A binder for this DUF6809 family protein from Lachnospiraceae faces a mixed chemical problem. The site is a long helical surface where aromatic rings and methionines lie among acidic and basic side chains, so the binder must cover greasy patches without stranding the charges beside them.

Target sequence: MKSILLELFQGEIAPLDRYKVILKEYKEQWESTMKSENSFVRKLDEPLREEFEKLMDDHFDLIPLEMSDVFAEGFRIGARMMVESLWDKDSNEPEGLL

The starting binder has 80 residues and meets the target with two helices: NDDKQELRRRIKHLEKMIEGKENIIDMAKELKEIFIALAAETGLPIFTAVVKILQELIDFLKEAIKEDEEEIEEYEEELS

Backbone model:
Amino acid sequence: MKSILLELFQGEIAPLDRYKVILKEYKEQWESTMKSENSFVRKLDEPLREEFEKLMDDHFDLIPLEMSDVFAEGFRIGARMMVESLWDKDSNEPEGLL
Amino acid sequence: NDDKQELRRRIKHLEKMIEGKENIIDMAKELKEIFIALAAETGLPIFTAVVKILQELIDFLKEAIKEDEEEIEEYEEELS
């Protein structure tokens, strides 16, 4: 089995192609969700419509925070796997002092 | 009225998606500088591979932002 690093470097594994598929599915789901929101809003009286728009703004404000958190966590986990693959023996040894 | 509120929600959603992509680009650029230095110090191909992936991600997100900005412009024209 080839090293996953070699496959990535040679372009045999292309994570961004899979990511593009996931983004298309997200966009389709978001369009469906937007249509459901519009249907719901049309049932509301004006004071509740204003409250709904504020609630939606609050949800939209979460988006960049969630994206940042997921990216940072994914990279951190990937870095840990990389280090553990290279230094497997060291990860078991740091503390005979325990 | 209702149509305009829908367009404003669509614009706001895209603006927040752009902000998230920009945050990831900024983080990826910082990480790329670190791995460039590690590649130079060690000569290990793993660090060069990480640099390549981070650059591909940056380029992809910049293109995605351009698509989002074009979509926002379309909605703004409908609002005007």

All structures and outcomes here come from computation, and none from experiment. Each design changes the incumbent, meaning the best binder so far, and is compared with it.

## Design 1: A28P+K52G+E56I

Binder Ala28 grazes target Phe71, while Lys52 and Glu56 brush target Leu8, Phe9 and Leu16. The changed binder is predicted to bind more loosely. Pro28 rests on target Phe71 and Phe75 and Ile56 on Leu8, but Gly52 has no lasting contact, and binder Asn23 loses its hydrogen bond to target Ser68. Proline and glycine both tend to destabilize helices, which may outweigh the added packing.

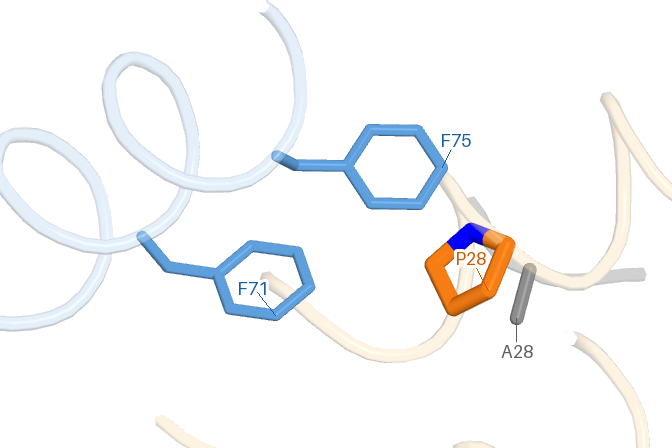
A28P beside target Phe71 and Phe75, with the old binder laid onto the new pose, the old side chain gray, the new one orange and target residues blue. These views use one predicted model apiece and draw its polar contacts as dashes; the discussion ignores those that don't recur across predictions.

## Design 2: Q5R+A64S

Binder Gln5 just reaches target Val41 and Glu53, and Ala64 has no regular partner. The modelled association seems to hold. Arg5 forms salt bridges with target Glu37 and Glu53 and a hydrogen bond to Asn38. However, binder Arg9 loses its own bond to that asparagine and Asp2 its bridge to target Arg49, so gains and losses may cancel.

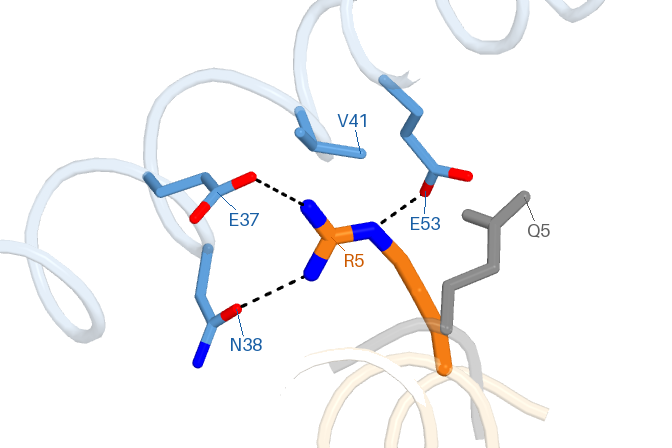
Q5R with target Glu37, Asn38, Val41 and Glu53.

## Design 3: G20E+E71V

Binder Gly20 lies lightly against target Pro64 and Met67, and Glu71 sits near the like charge of target Glu31. Swapped into the incumbent, these changes severely impair predicted binding. No reliable pose emerges. A glutamate may not fit where glycine lets the helices approach closely, though the valine could also be responsible.

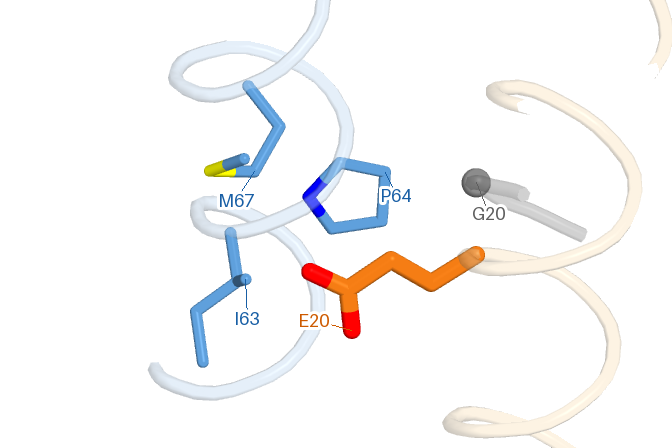
G20E with target Ile63, Pro64 and Met67.

## Design 4: R9W+R10F+K21H

Binder Arg9 lies across target Met34, Phe52, Met56 and Phe60 and pairs with Glu37 and Glu53. Binder Arg10 touches target Trp30 and Met34 and pairs with Glu31, while Lys21 skims Met67. The computed affinity hardly moves. Trp9 covers much the same patch, Phe10 meets target Glu31, Met34 and Lys35, and His21 hydrogen-bonds to target Tyr19. The new contacts may simply offset the lost salt bridges and binder Glu6's lost hold on target Asn38.

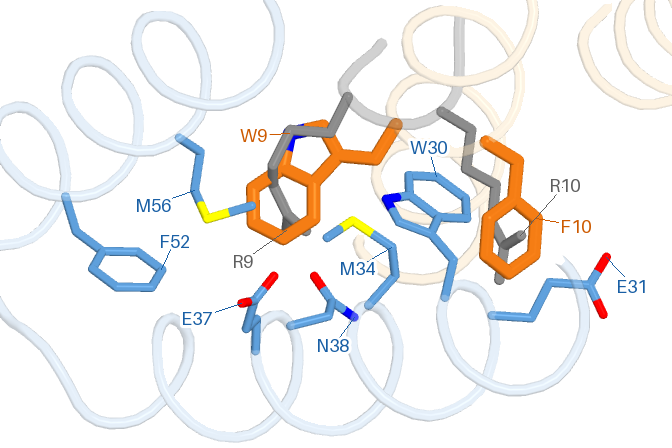
R9W+R10F with target Trp30, Glu31, Met34, Glu37, Phe52 and Met56.

## Design 5: A64S

Binder Ala64 makes no lasting contact with the target. One would expect this variant to bind about as tightly as the incumbent. Ser64 finds no partner either, which suggests that it was not masking a benefit from Arg5 in design 2.

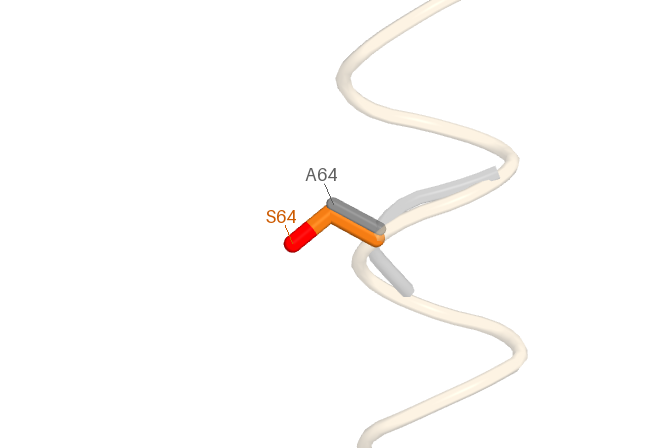
A64S, with no target residue near enough to draw.

## Design 6: R9E+F35Y+A49G

Binder Arg9 pairs with target Glu37 and Glu53, Phe35 rests on target Phe75, and Ala49 grazes target Phe9. This combination is modelled to bind more loosely. Tyr35 keeps its contact and Gly49 loses touch. Glu9 gives up the salt bridges and much of the packing, and faces target Glu37. Repulsion is a plausible cause, although no change is tested alone.

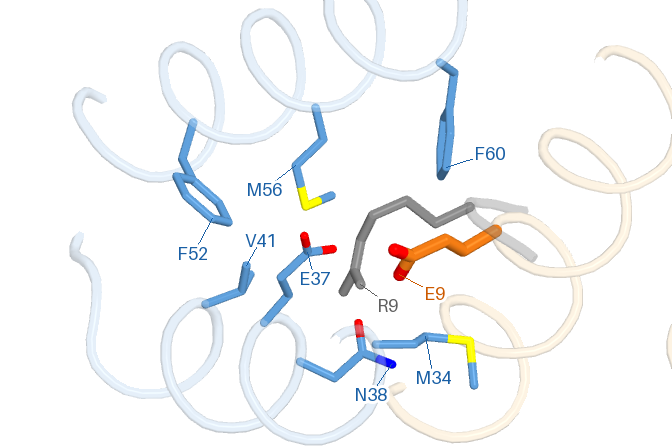
R9E with target Met34, Glu37, Phe52, Met56 and Phe60.

## Design 7: E6Y+H13N

Binder Glu6 touches target Met34 and hydrogen-bonds to Asn38. Binder His13 sits among target Tyr26, Trp30 and Phe60, hydrogen-bonding to the first two. The predicted association deteriorates. Tyr6 keeps only the methionine contact, while Asn13 loses both hydrogen bonds and no longer reaches the tyrosine. A small amide probably fills this aromatic pocket poorly, but either change could be costly.

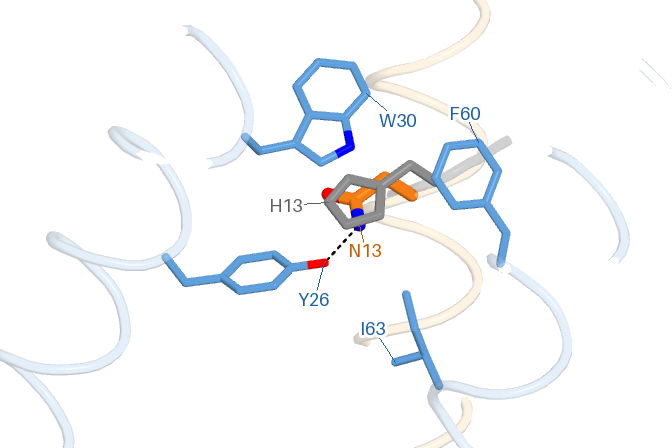
H13N with target Tyr26, Trp30, Phe60 and Ile63.

## Design 8: I46L+K52A

Binder Ile46 nestles against target Leu5, Met82 and Leu86, while Lys52 brushes target Leu8 and Phe9. Together the changes leave predicted binding essentially unaltered. Leu46 trades target Leu86 for Leu98, and Ala52 falls out of contact. This greasy patch appears to accept either isomer.

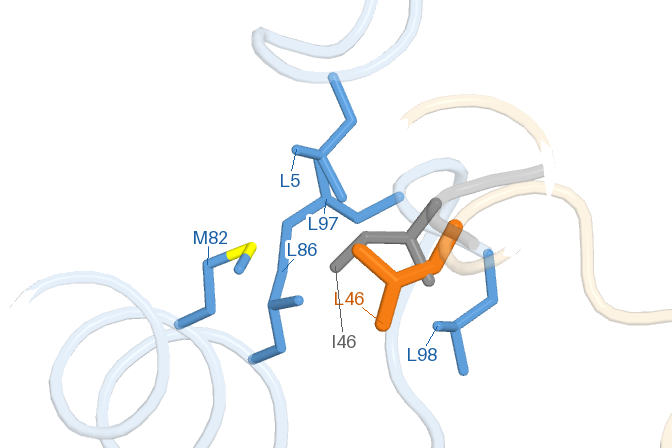
I46L with target Leu5, Met82, Leu86 and Leu98.

## Design 9: D2E+V50I

Binder Asp2 pairs with target Arg49, and Val50 touches target Phe75 and Met82. The computed affinity stays about level. Glu2 preserves the salt bridge, and Ile50 keeps the methionine but loses the phenylalanine. Each change adds a carbon without altering chemical character, which may explain the indifference.

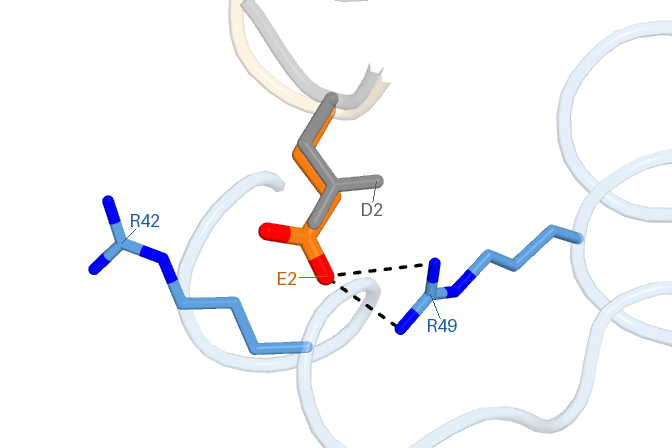
D2E with target Arg42 and Arg49.

## Design 10: E6S+K16H+I24L

Binder Glu6 contacts target Met34 and Asn38, Lys16 lies over target Phe60 and Pro64 while pairing with Asp61, and Ile24 meets target Met67 and Phe71. One would expect this variant to bind more weakly than the incumbent. Ser6 keeps the hydrogen bond but not the packing, His16 replaces the salt bridge with a hydrogen bond, and Leu24 keeps the same partners. Shortening the two long, charged side chains may be what costs.

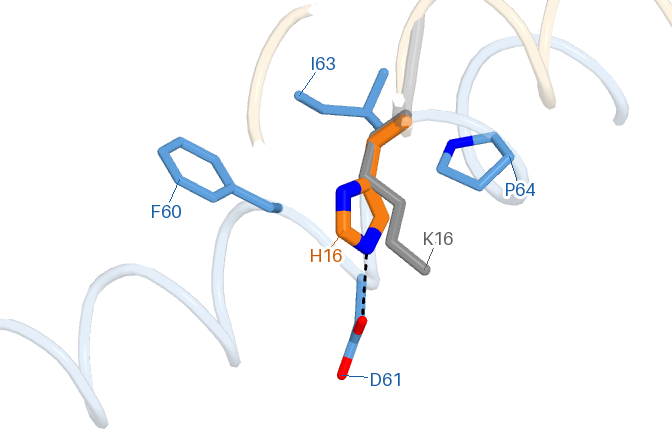
K16H with target Phe60, Asp61, Ile63 and Pro64.

## Design 11: R10N+G20W

Binder Arg10 contacts target Trp30, Glu31 and Met34, and Gly20 just touches target Pro64 and Met67. This binder is predicted to bind far more loosely. The model cannot place it with confidence. Both designs that enlarge Gly20 end this way, suggesting a lack of room, although each carries a second change.

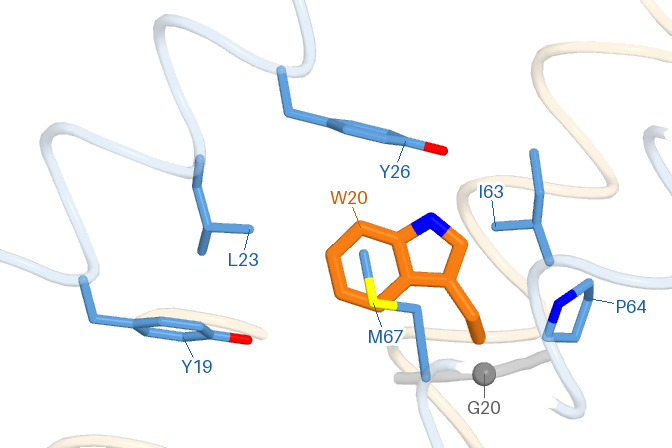
G20W with target Tyr19, Leu23, Tyr26, Ile63, Pro64 and Met67.

## Design 12: Q5R+H13F+L44I

Binder Gln5 grazes target Val41 and Glu53, His13 occupies the pocket of target Tyr26, Trp30 and Phe60, and Leu44 sits in a loop without a regular partner. The modelled association improves, and this design becomes the incumbent.

Arg5 again pairs with target Glu37 and Glu53, while Ile44 stays out of contact. Phe13 gives up histidine's hydrogen bonds but keeps its aromatic neighbours and adds target Ile63. Since Q5R made little difference earlier, a better nonpolar fit at position 13 is an attractive explanation, though the three changes are not separated.

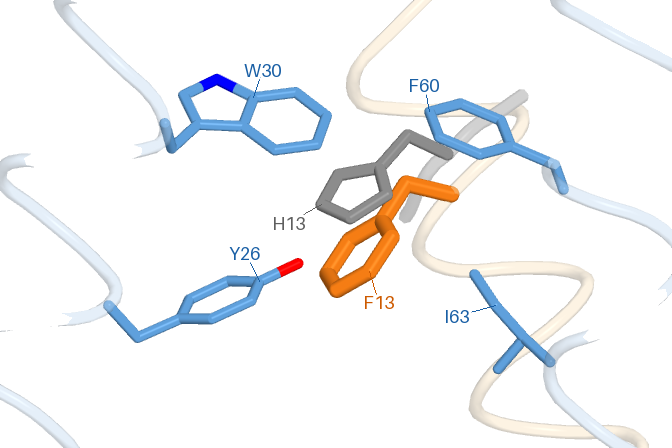
H13F with target Tyr26, Trp30, Phe60 and Ile63.

## Design 13: R5E

The incumbent's Arg5 pairs with target Glu37 and Glu53, hydrogen-bonds to Asn38 and touches Val41. Reversing its charge impairs predicted binding. Glu5 loses those contacts and sits near target Glu53. Because glutamine and arginine performed alike earlier, avoiding a negative charge here may matter more than supplying a positive one.

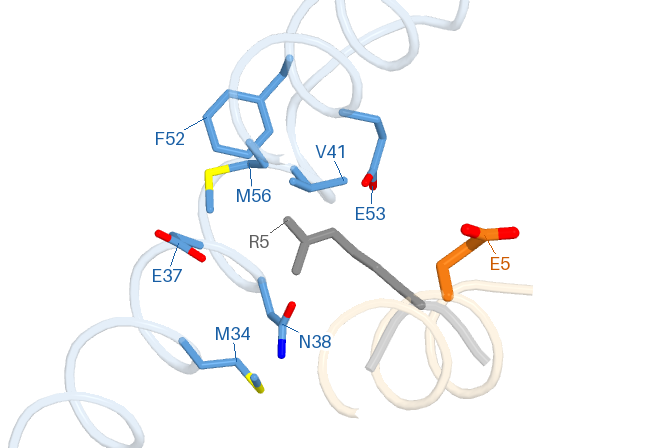
R5E with target Glu37, Asn38, Val41 and Glu53.

## Design 14: F13Y+I24V

Binder Phe13 fills the aromatic pocket, and Ile24 rests on target Met67 and Phe71. The computed affinity moves downward. Both new residues keep the same partners, so their contacts do not explain the drop, although binder Arg5 loses its bonds to target Glu37 and Asn38. Tyrosine's hydroxyl may be awkward to bury, or valine may fill its space less well.

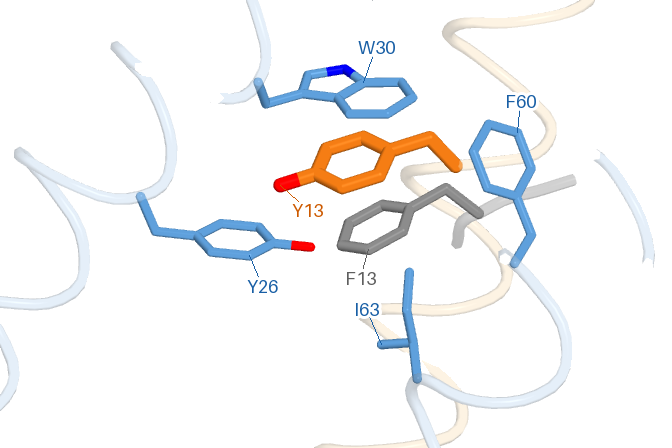
F13Y with target Tyr26, Trp30, Phe60 and Ile63.

## Design 15: R10F

In the incumbent, binder Arg10 leans on target Trp30 and pairs with Glu31. One would expect the R10F variant to bind more tightly, and it becomes the incumbent. Phe10 keeps the tryptophan contact and gives up the salt bridge, so the contacts alone do not account for the gain. A rigid ring may suit this surface better than a flexible, strongly hydrated arginine. Design 4 included the same change without a net gain, but in different company.

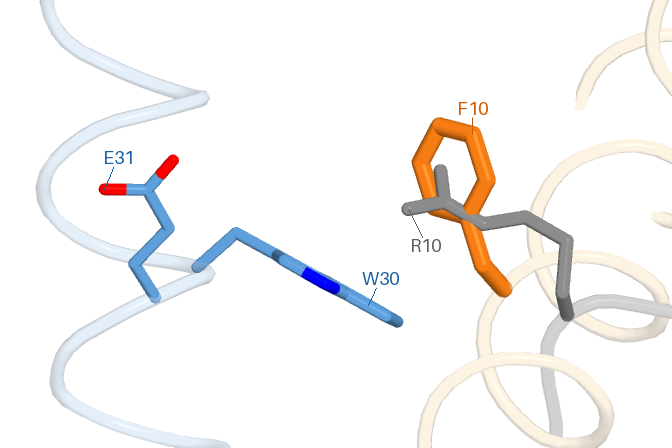
R10F with target Trp30 and Glu31.

## Design 16: R9W+I46L

Binder Arg9 now lies on target Trp30, Met34, Met56 and Phe60, bonding to the Met56 backbone and pairing with Asp57. Binder Ile46 touches target Met82. The new binder is predicted to bind more tightly and takes over as incumbent.

Trp9 spreads across target Met34, Glu37, Asn38, Val41, Phe52, Met56 and Phe60, and hydrogen-bonds to Glu53. Leu46 adds target Leu5. Tryptophan plausibly suits this mixed patch by offering a broad nonpolar face and a ring NH, though leucine may contribute too. Unlike design 4, this one has Arg5 available to pair with target Glu53.

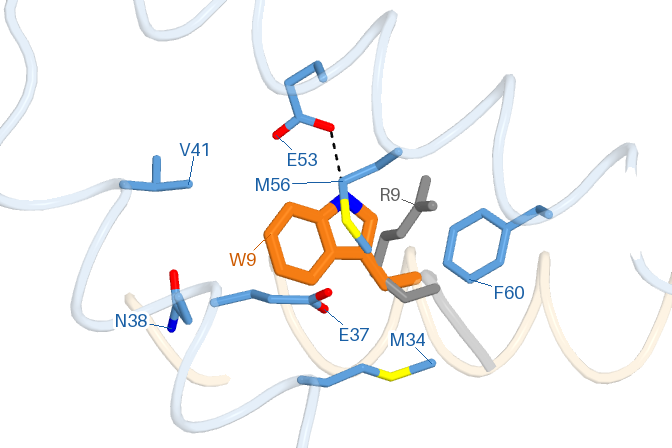
R9W with target Met34, Glu37, Val41, Glu53, Met56 and Phe60.

## Design 17: D59N

Binder Asp59 has no regular partner on the target. The modelled association seems to hold, and the incumbent stays. Asn59 also makes no lasting contact, so the charge here probably matters little.

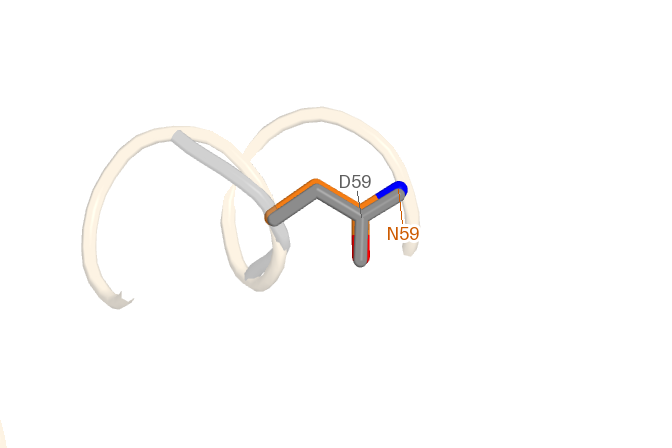
D59N, with no target residue within drawing range.

## Design 18: D68R

Binder Asp68 only brushes target Lys27. Swapped into the incumbent, D68R sharply impairs predicted binding. Arg68 finds no steady partner, binder Glu6 loses its salt bridge to target Lys35, and Trp9 slips off target Val41. Placing a positive charge near the lysine may disturb the pose, but these modest shifts do not fully explain so large a loss.

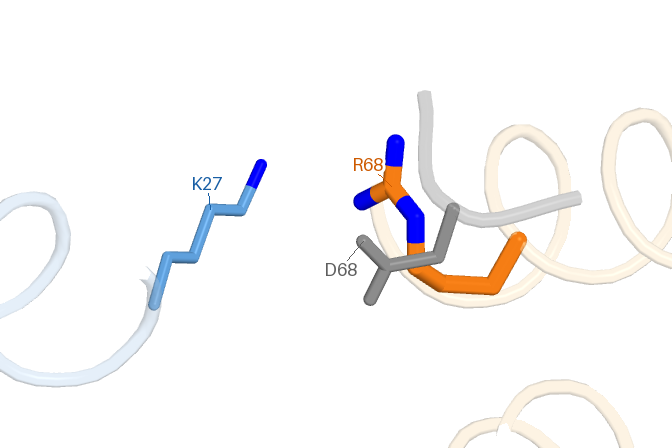
D68R with target Lys27.

## What this target asks of a binder

The best binder is design 16, which carries Q5R+R9W+R10F+H13F+L44I+I46L. It has a confidently modelled interface and is predicted to bind far better than the start.

Final sequence: NDDKRELRWFIKFLEKMIEGKENIIDMAKELKEIFIALAAETGIPLFTAVVKILQELIDFLKEAIKEDEEEIEEYEEELS

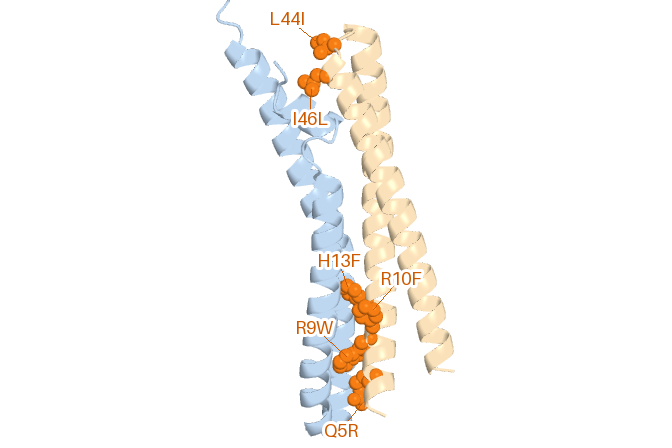
The final complex, with the target pale blue, the binder pale orange and the side chains that differ from the start as orange spheres.

The predictions favor an aromatic cluster on the binder's first helix: Trp9 over target Met34, Phe52 and Met56, Phe10 beside target Lys27, Glu31 and Met34, and Phe13 among target Tyr26, Trp30 and Phe60. Of these, only Phe10 shows its benefit as a lone change.

Around that cluster, the favored design keeps long, charged side chains. Binder Arg5, Glu6, Lys12 and Lys16 pair with target Glu53, Lys35, Asp57 and Asp61, respectively. Farther along, nonpolar binder residues 17, 24, 27, 31, 35, 46, 50, 54 and 57 cover target Met67, Phe71, Phe75 and Met82, while binder Phe60 lies against target Leu16, Tyr19 and Leu23. Many of these positions are never varied.

The predictions argue most directly against glutamate at binder position 5 and arginine at 68. Combined changes also caution against enlarging Gly20, placing an acid at 9, using asparagine or tyrosine at 13, shortening Glu6 or Lys16, and introducing proline or glycine into the helices.